# Mutating a minibinder against a zeta toxin domain-containing protein

The target is a zeta toxin domain-containing protein, or possibly one domain of it.

Target sequence: MTKRMRIFAGPNGSGKSSIIKAIRNTEVQAGKTLDFGIYINADDIAQNLYVNGLDFSTYKIMYGQGEFEEIVQNSGLLRREFPLSRLLQCIKVSNNRLKVIRKVADEKNDNPYERIAQILADFLRKKLLKEGVKFSFETVFSHPSKVAIIKQAKEEGYKVYLYFVSTEDPTINVHRVKKVRVPQDGHDVPEGKIIDMYYRSMDLLYEAAQHCYQAYFLIIQKKENGITYLHNSS

Starting binder sequence: MDDDDYRIEARRNPENPNIIELIIELPDGRTFVFIAQYFDEEDEDKAFDSLERMITHFFGDFPGDPELREQLDEARK

This is the structural model for those sequences.
Amino acid sequence: MTKRMRIFAGPNGSGKSSIIKAIRNTEVQAGKTLDFGIYINADDIAQNLYVNGLDFSTYKIMYGQGEFEEIVQNSGLLRREFPLSRLLQCIKVSNNRLKVIRKVADEKNDNPYERIAQILADFLRKKLLKEGVKFSFETVFSHPSKVAIIKQAKEEGYKVYLYFVSTEDPTINVHRVKKVRVPQDGHDVPEGKIIDMYYRSMDLLYEAAQHCYQAYFLIIQKKENGITYLHNSS
Amino acid sequence: MDDDDYRIEARRNPENPNIIELIIELPDGRTFVFIAQYFDEEDEDKAFDSLERMITHFFGDFPGDPELREQLDEARK
């Protein structure tokens, strides 16, 4: 069975949801569509935490406290203001369902629901990857941990598919690149080649793509506001 | 990317010419696809520029490929 991991990356409002829907509806054979496997969305997790907690059975895994603590401790998502002890005080797990203890969570203004959702999403990804299960997830792709999971997935024999969507050129700060890259020899480097070193904002995506089986990068230009563009529409 | 047989294709999408596609197939079977879409004629140059900048970021020492430049110039016509 081929192990596949699909990552849908891009800022909120980028058209990412529309691309996901289009890919889900693509027929690969008559009457068959792509199978995303288990789907992980941190916003869905956060919503579930507000309502009735997270049922690990939905992801076809069983909660183990020792394993959970080990993965979370090594996640890089804990902070000085939100350590493992704070996380464990905020949650209760029974019958394979994790619930947030609202009284404890509300004692501090430290965004516990959002933090717990991100930690759970990371735990689920690592658990499913270890199990060799087909899965997919959405992300803004702003943290090095996403590159790390792609590398690990490749090492575990996964075919990794990266879909990045943006409504704007991610390299908007071209002038910052010009300041960083000036050749020392007598050969002139044209302005377009000043960008032969990639932008910092693109560093994570560039590195991630090197480990992907397929990578798709979609830049969708948006129509400008009517007030400004009538002058610019020529 | 020295001794590699790259397959490169840059074109306007035949069904929607406002979609510019660039497909790079590596010898080891990996595929990179860059897509830029615009909706108004005034944004056509921005779409091509965005595509070219992104490719330059990803393949900085790759833009020396004359086949890539020729296909992008042809698509822009």

All structures and mutation effects described here come from computation, not from experiment.

## Step 1: aspartate 43 to leucine, phenylalanine 58 to valine

Both positions lie in the binder's helix. Asp43 grazes target Gln221 and Lys222, while Phe58 rests against target Met202, Tyr206 and Phe217.

The pair is predicted to strengthen binding greatly and gives the new parent sequence. Leu43 packs against target Gln221 and Val58 against Leu205 and Phe217. Binder Met54 gains target Phe164, although binder Arg53 loses its salt bridge to target Asp169. A smaller residue at 58 may let the helix settle better, but either mutation could be responsible.

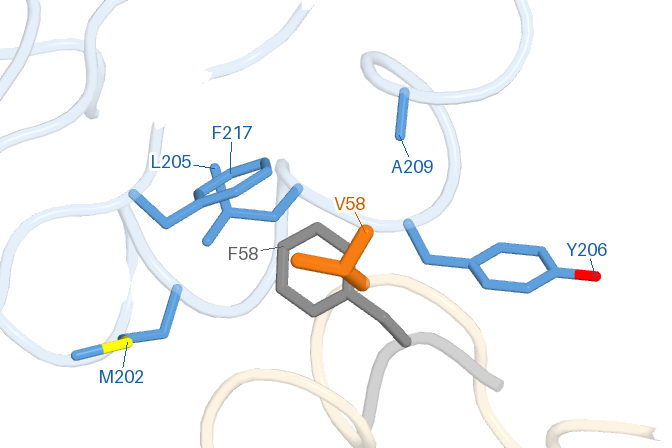
Phenylalanine 58 to valine (old side chain gray, new orange), with target Met202, Leu205, Tyr206 and Phe217 in blue. In every panel, a dashed line is a polar contact in that particular model; the discussion ignores those that don't recur across predictions.

## Step 2: phenylalanine 32 to tyrosine, isoleucine 35 to valine, leucine 51 to glycine, phenylalanine 59 to tryptophan

On the binder's third strand, Phe32 contacts target Ala209, Ala215 and Phe217, and Ile35 pairs with the backbone of target Phe217 and Ile219 while touching Leu218. Binder Leu51 and Phe59 only brush target Ile219 and Tyr206, respectively.

The set is predicted to be severely damaging, and no reliable complex emerges. Glycine may destabilize the helix, and tyrosine's hydroxyl may suit its nonpolar surroundings poorly.

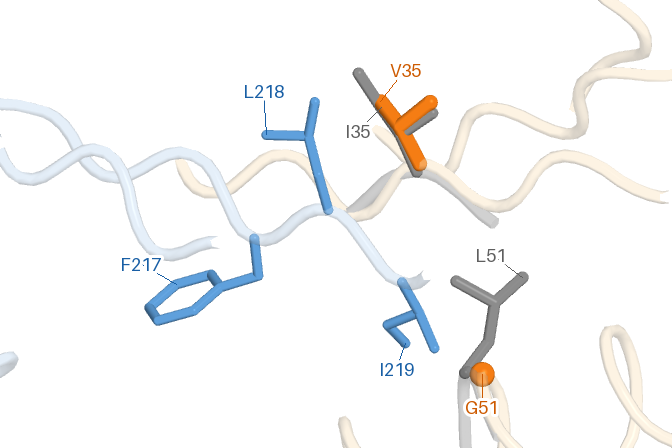
Isoleucine 35 to valine and leucine 51 to glycine, overlaid on the parent pose by target Phe217, Leu218 and Ile219.

## Step 3: phenylalanine 34 to tyrosine, isoleucine 35 to valine

Binder Phe34 lies against target Phe217, next to the backbone pairing made by binder Ile35.

Conservative as they look, these mutations are predicted to weaken binding sharply, leaving the binder's placement uncertain. I suspect the cost of burying a hydroxyl, though valine may contribute.

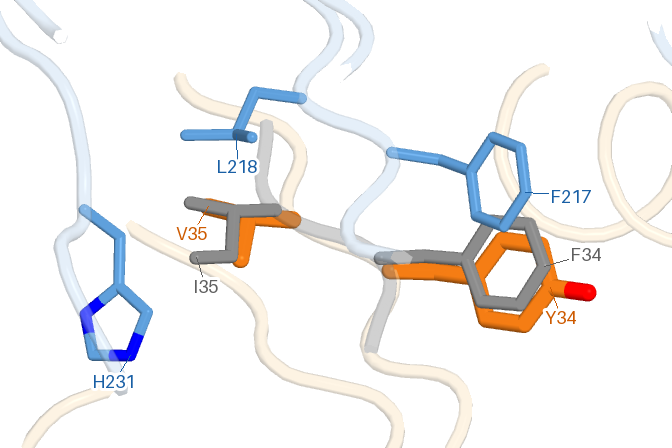
Phenylalanine 34 to tyrosine and isoleucine 35 to valine, near target Phe217, Leu218 and His231.

## Step 4: arginine 30 to phenylalanine, phenylalanine 59 to methionine

Arg30, on the binder's third strand, hydrogen-bonds to the backbone of target Ala209 and Gln210 and leans on Tyr213. Binder loop residue Phe59 skims target Tyr206.

Predicted binding is much weaker, with no dependable pose. A phenyl ring cannot replace arginine's hydrogen-bond donors, which is a plausible cause.

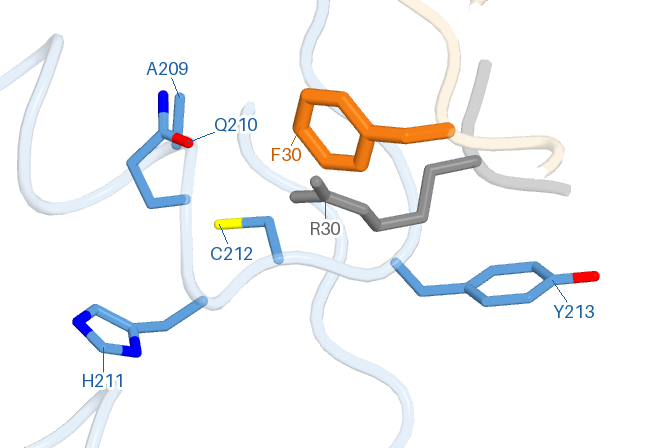
Arginine 30 to phenylalanine, beside target Ala209, Gln210 and Tyr213.

## Step 5: isoleucine 23 to phenylalanine, lysine 46 to arginine

Ile23, on the binder's second strand, has no consistent target contact. Lys46, in its helix, just reaches target Glu168 and Gln221.

This combination is predicted to be advantageous and is carried forward. Phe23 meets target His231, and Arg46 lies against target Glu168 in a salt bridge. Both larger side chains seem to span gaps, so the credit cannot be divided.

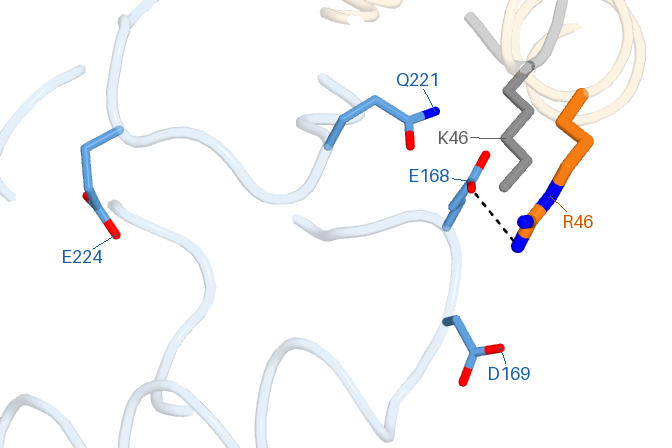
Lysine 46 to arginine, with target Glu168, Asp169 and Gln221.

## Step 6: threonine 31 to glutamine, phenylalanine 32 to tyrosine, phenylalanine 34 to alanine, phenylalanine 39 to methionine

Binder Thr31 lightly touches target Tyr213 through Ala215. Phe32 contacts target Ala209, Gln214 and Ala215, Phe34 meets target Phe217, and loop residue Phe39 meets target Lys223.

Together the mutations are predicted to be very damaging. The binder finds no convincing placement, perhaps because alanine removes much of the strand's hydrophobic surface.

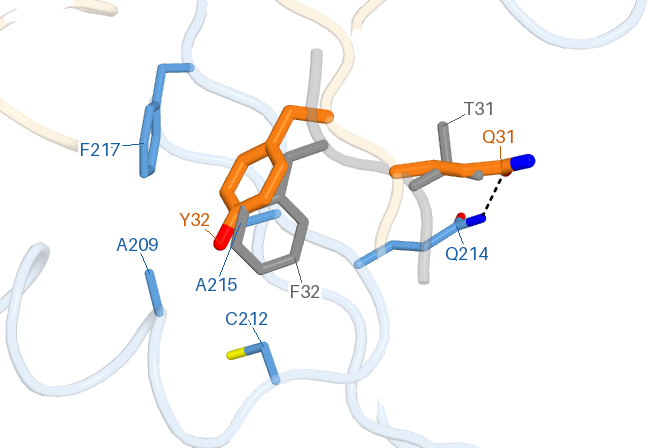
Phenylalanine 32 to tyrosine and threonine 31 to glutamine, near target Ala209, Gln214 and Ala215.

## Step 7: phenylalanine 34 to tyrosine, glutamine 37 to glycine

Binder Phe34 covers target Phe217. Farther along the strand, Gln37 pairs with the backbone of target Ile219 and Gln221 and touches Ile227.

Binding is predicted to weaken markedly, and the complex is poorly defined. Tyrosine 34 again falls under suspicion, but a flexible glycine could also fray the strand.

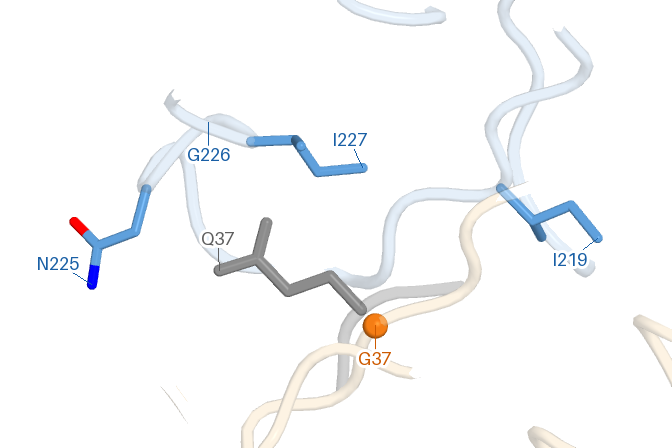
Glutamine 37 to glycine, superimposed on the parent pose near target Ile219 and Ile227.

## Step 8: asparagine 18 to arginine, serine 50 to asparagine

Binder Asn18 sits in a loop without a steady partner, while Ser50, in the helix, touches target Ile219.

The mutations are predicted to be tolerated without benefit, so the parent sequence stays. Arg18 remains unengaged, and Asn50 keeps target Ile219 while adding a hydrogen bond to Glu168. That gain may be offset, since binder Gln37 loses a backbone bond and Arg46 its packing on target Glu168.

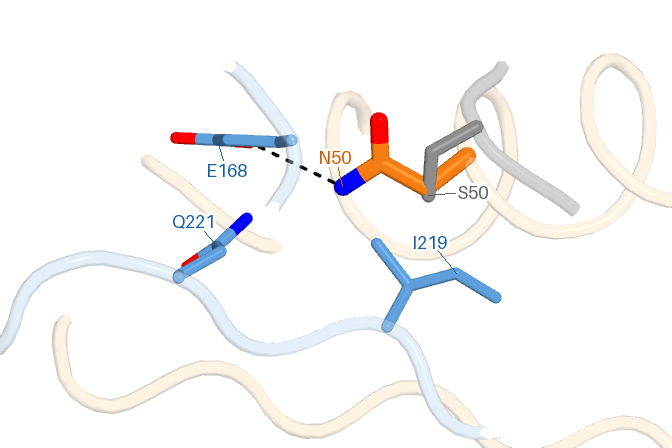
Serine 50 to asparagine, with target Glu168, Ile219 and Gln221.

## Step 9: valine 33 to alanine, arginine 46 to methionine, serine 50 to glycine, phenylalanine 59 to tyrosine

Binder Val33 pairs with target Ala215 and Phe217 and rests on Tyr216. Arg46 bridges to target Glu168, Ser50 touches target Ile219, and Phe59 grazes target Tyr206.

The predicted effect is strongly damaging. Ala33 and Tyr59 keep their predecessors' contacts, but Met46 cannot form the salt bridge and Gly50 hardly reaches the target. The helix mutations therefore look the likelier cause.

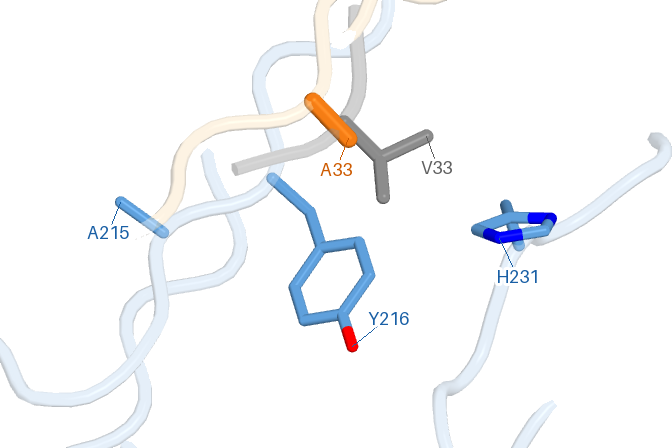
Valine 33 to alanine, beside target Ala215, Tyr216 and His231.

## Step 10: phenylalanine 23 to threonine, phenylalanine 34 to valine, isoleucine 35 to valine, phenylalanine 39 to tyrosine

In the parent sequence, these binder residues contact target His231, Phe217, Ile227 and Lys223, respectively.

The variant is predicted to weaken binding. Thr23 loses target His231, Val34 still meets target Phe217, Val35 shifts to target Leu218, and Tyr39 finds target Tyr229. Backbone pairing survives, so reduced side-chain packing may explain the loss. Evidently valine 35 need not abolish the pose, which points toward its companions in steps 2 and 3.

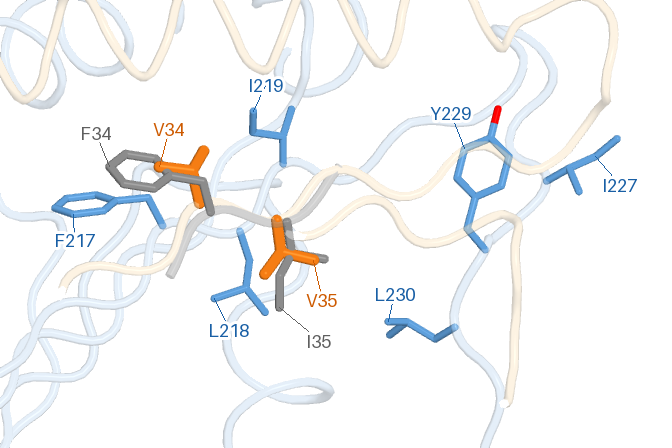
Phenylalanine 34 to valine and isoleucine 35 to valine, near target Phe217, Leu218 and Ile227.

## Step 11: leucine 26 to lysine, leucine 51 to alanine

Leu26, on the binder's second strand, makes no lasting target contact, and Leu51, in its helix, only brushes target Ile219.

These mutations are predicted to weaken binding substantially. Lys26 grazes target Gln210 and Ala51 still brushes target Ile219, so the contacts explain little. The leucines may instead support the binder's own core.

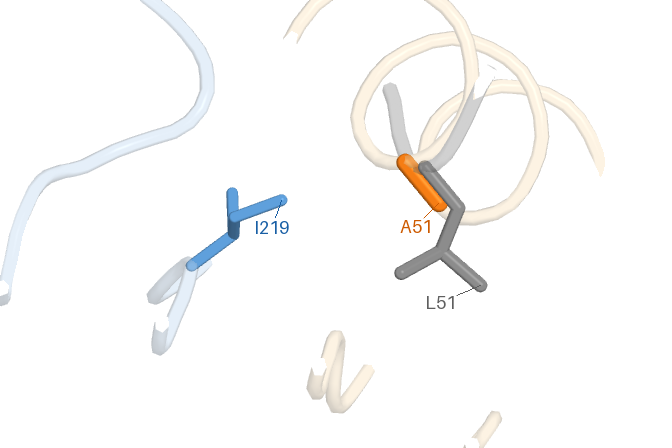
Leucine 51 to alanine, opposite target Ile219.

## Step 12: asparagine 13 to valine, glutamate 21 to aspartate, phenylalanine 34 to leucine, serine 50 to phenylalanine

Binder loop residue Asn13 lies against target Tyr229, which Glu21 just reaches from the binder's second strand. Phe34 and Ser50 contact target Phe217 and Ile219, respectively.

The set is predicted to be highly damaging and yields no trustworthy pose. Position 50 accommodates asparagine in step 8, but a phenyl ring may be too bulky. Losing the ring at 34 could also matter.

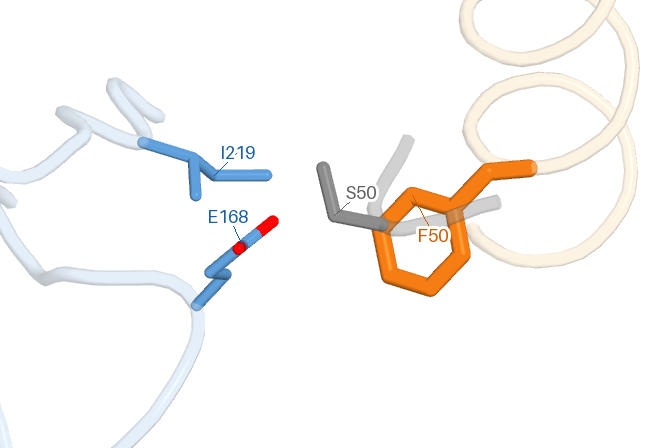
Serine 50 to phenylalanine, placed on the parent pose beside target Glu168 and Ile219.

## Step 13: threonine 31 to lysine, glutamine 37 to proline, phenylalanine 39 to alanine, glycine 60 to proline

Binder Thr31 skims target Tyr213 through Ala215, and Gln37 pairs with target Ile219 and Gln221. In the binder's loops, Phe39 contacts target Lys223 and Gly60 grazes target Tyr206.

The variant is predicted to strengthen binding and becomes the parent sequence. Lys31 pairs with the backbone of target Tyr213 and Ala215 and lies along Gln214. Pro37 gives up its backbone bonds but packs against target Leu218, Pro60 meets target Tyr206, and Ala39 makes little contact. Firmer pairing at 31 and the rigid proline rings may outweigh the losses.

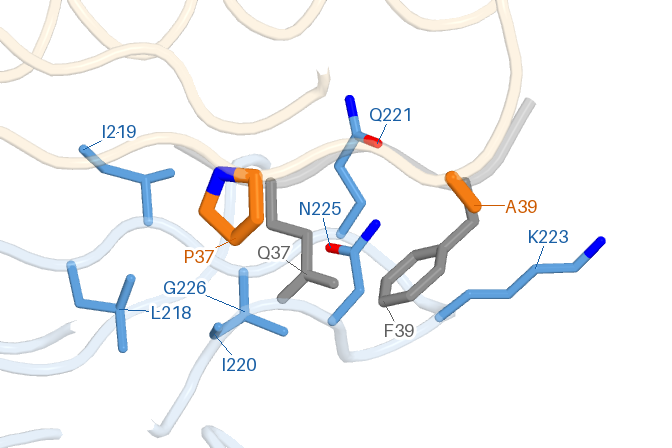
Glutamine 37 to proline and phenylalanine 39 to alanine, with target Leu218, Ile219, Gln221 and Lys223.

## Step 14: isoleucine 19 to leucine, arginine 30 to tyrosine

Ile19, on the binder's second strand, now rests on target Tyr229. Binder Arg30 still bonds to the backbone of target Ala209 and Gln210.

The prediction is for far weaker binding, without a well-defined complex. As in step 4, a rigid aromatic at 30 probably cannot reproduce arginine's hydrogen bonds.

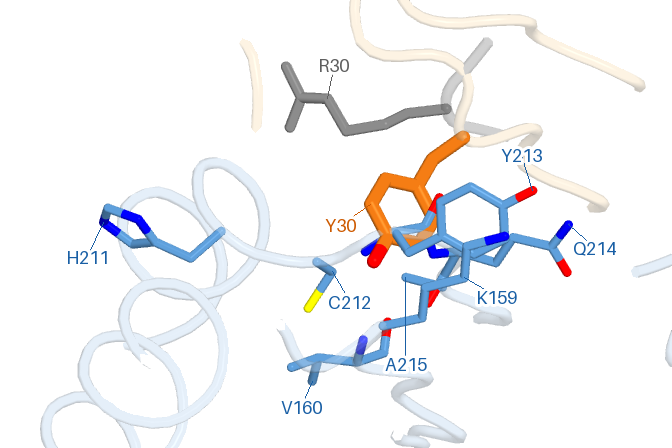
Arginine 30 to tyrosine, overlaid on the parent pose near target His211, Cys212 and Tyr213.

## Step 15: arginine 30 to methionine, lysine 31 to aspartate, phenylalanine 32 to lysine, tyrosine 38 to tryptophan

Binder residues 30 to 32 together engage target Ala209, Gln210 and Tyr213 through Ala215. Binder Tyr38, in a loop, brushes target Gln221.

This combination is predicted to be severely damaging, and the binder cannot be placed reliably. Several causes are plausible: methionine lacks a side-chain donor, aspartate suits strands poorly, and lysine brings charge to a nonpolar patch.

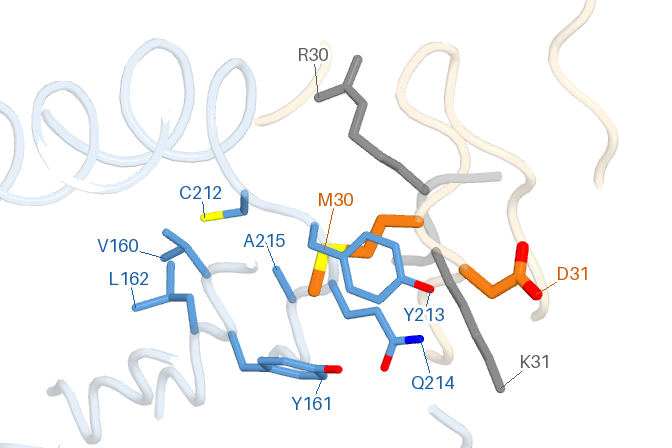
Arginine 30 to methionine and lysine 31 to aspartate, superimposed on the parent pose by target Cys212 through Ala215.

## Step 16: phenylalanine 34 to lysine, alanine 47 to tryptophan

Binder Phe34 sits against target Phe217, while Ala47, in the helix, scarcely reaches target Gln221.

The pair is predicted to weaken binding greatly, leaving no credible pose. Lysine would probably bury a charge, and tryptophan may crowd the interface.

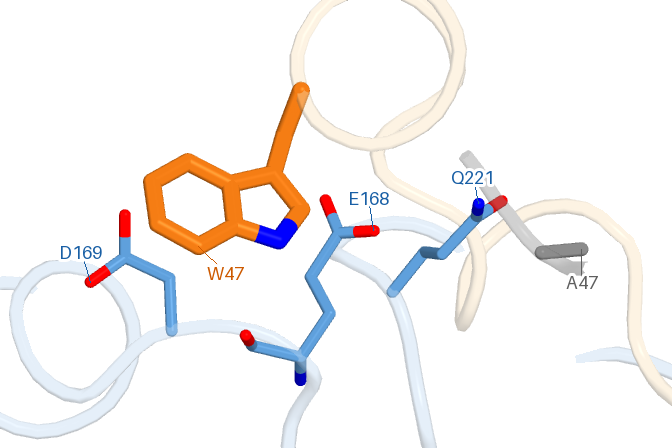
Alanine 47 to tryptophan, placed on the parent pose near target Glu168, Asp169 and Gln221.

## Step 17: arginine 30 to glutamine, arginine 53 to lysine

Binder Arg30 bonds to target Ala209 and Gln210 and leans on Tyr213. Arg53, in the helix, grazes target Glu168.

Both together are predicted to be tolerated, with no clear change, and the parent sequence is kept. Gln30 hydrogen-bonds to the backbone of target Gln210 and Cys212, while Lys53 has no steady partner. This suggests that position 30 needs hydrogen-bond donors more than charge.

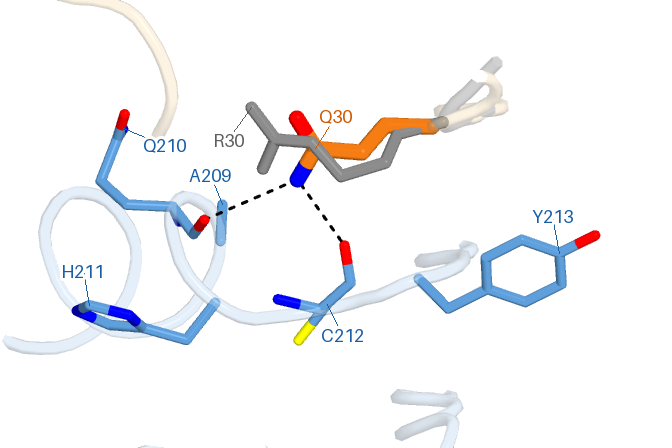
Arginine 30 to glutamine, with target Ala209, Gln210, Cys212 and Tyr213.

## The resulting design and what the target favors

The best design comes from step 13 and retains the mutations of steps 1 and 5. It is predicted to bind much more strongly than the starting binder, with a confidently modelled interface.

Final binder sequence: MDDDDYRIEARRNPENPNIIELFIELPDGRKFVFIAPYADEELEDRAFDSLERMITHVFPDFPGDPELREQLDEARK

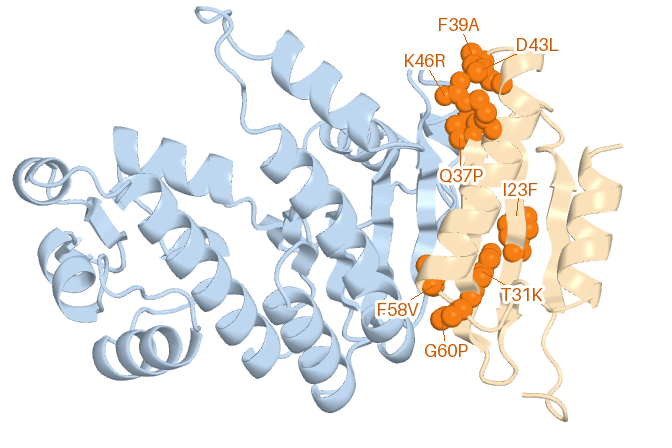
The final complex, with the target pale blue, the binder pale orange and side chains that differ from the start as orange spheres.

The predictions favor a binder strand whose residues 31, 33 and 35 pair with the target backbone from Tyr213 to Ile219. Between them, phenylalanine is preferred at 32, against target Ala209 and Ala215, and at 34, against target Phe217. Position 30 suits a flexible hydrogen-bond donor, arginine or glutamine.

On the binder's helix, they favor methionine at 54 and a compact valine at 58 over the hydrophobic patch around target Phe217, leucine at 43 against target Gln221, and arginine at 46 opposite target Glu168. Prolines at 37 and 60 add nonpolar contacts with target Leu218 and Tyr206.

They disfavor aromatic or nonpolar residues at 30, hydroxyls or charges at 32 and 34, glycine in the helix, bulky rings at 47 and 50, and loss of the leucines at 26 and 51. Because every step combines mutations, these individual preferences remain inferences.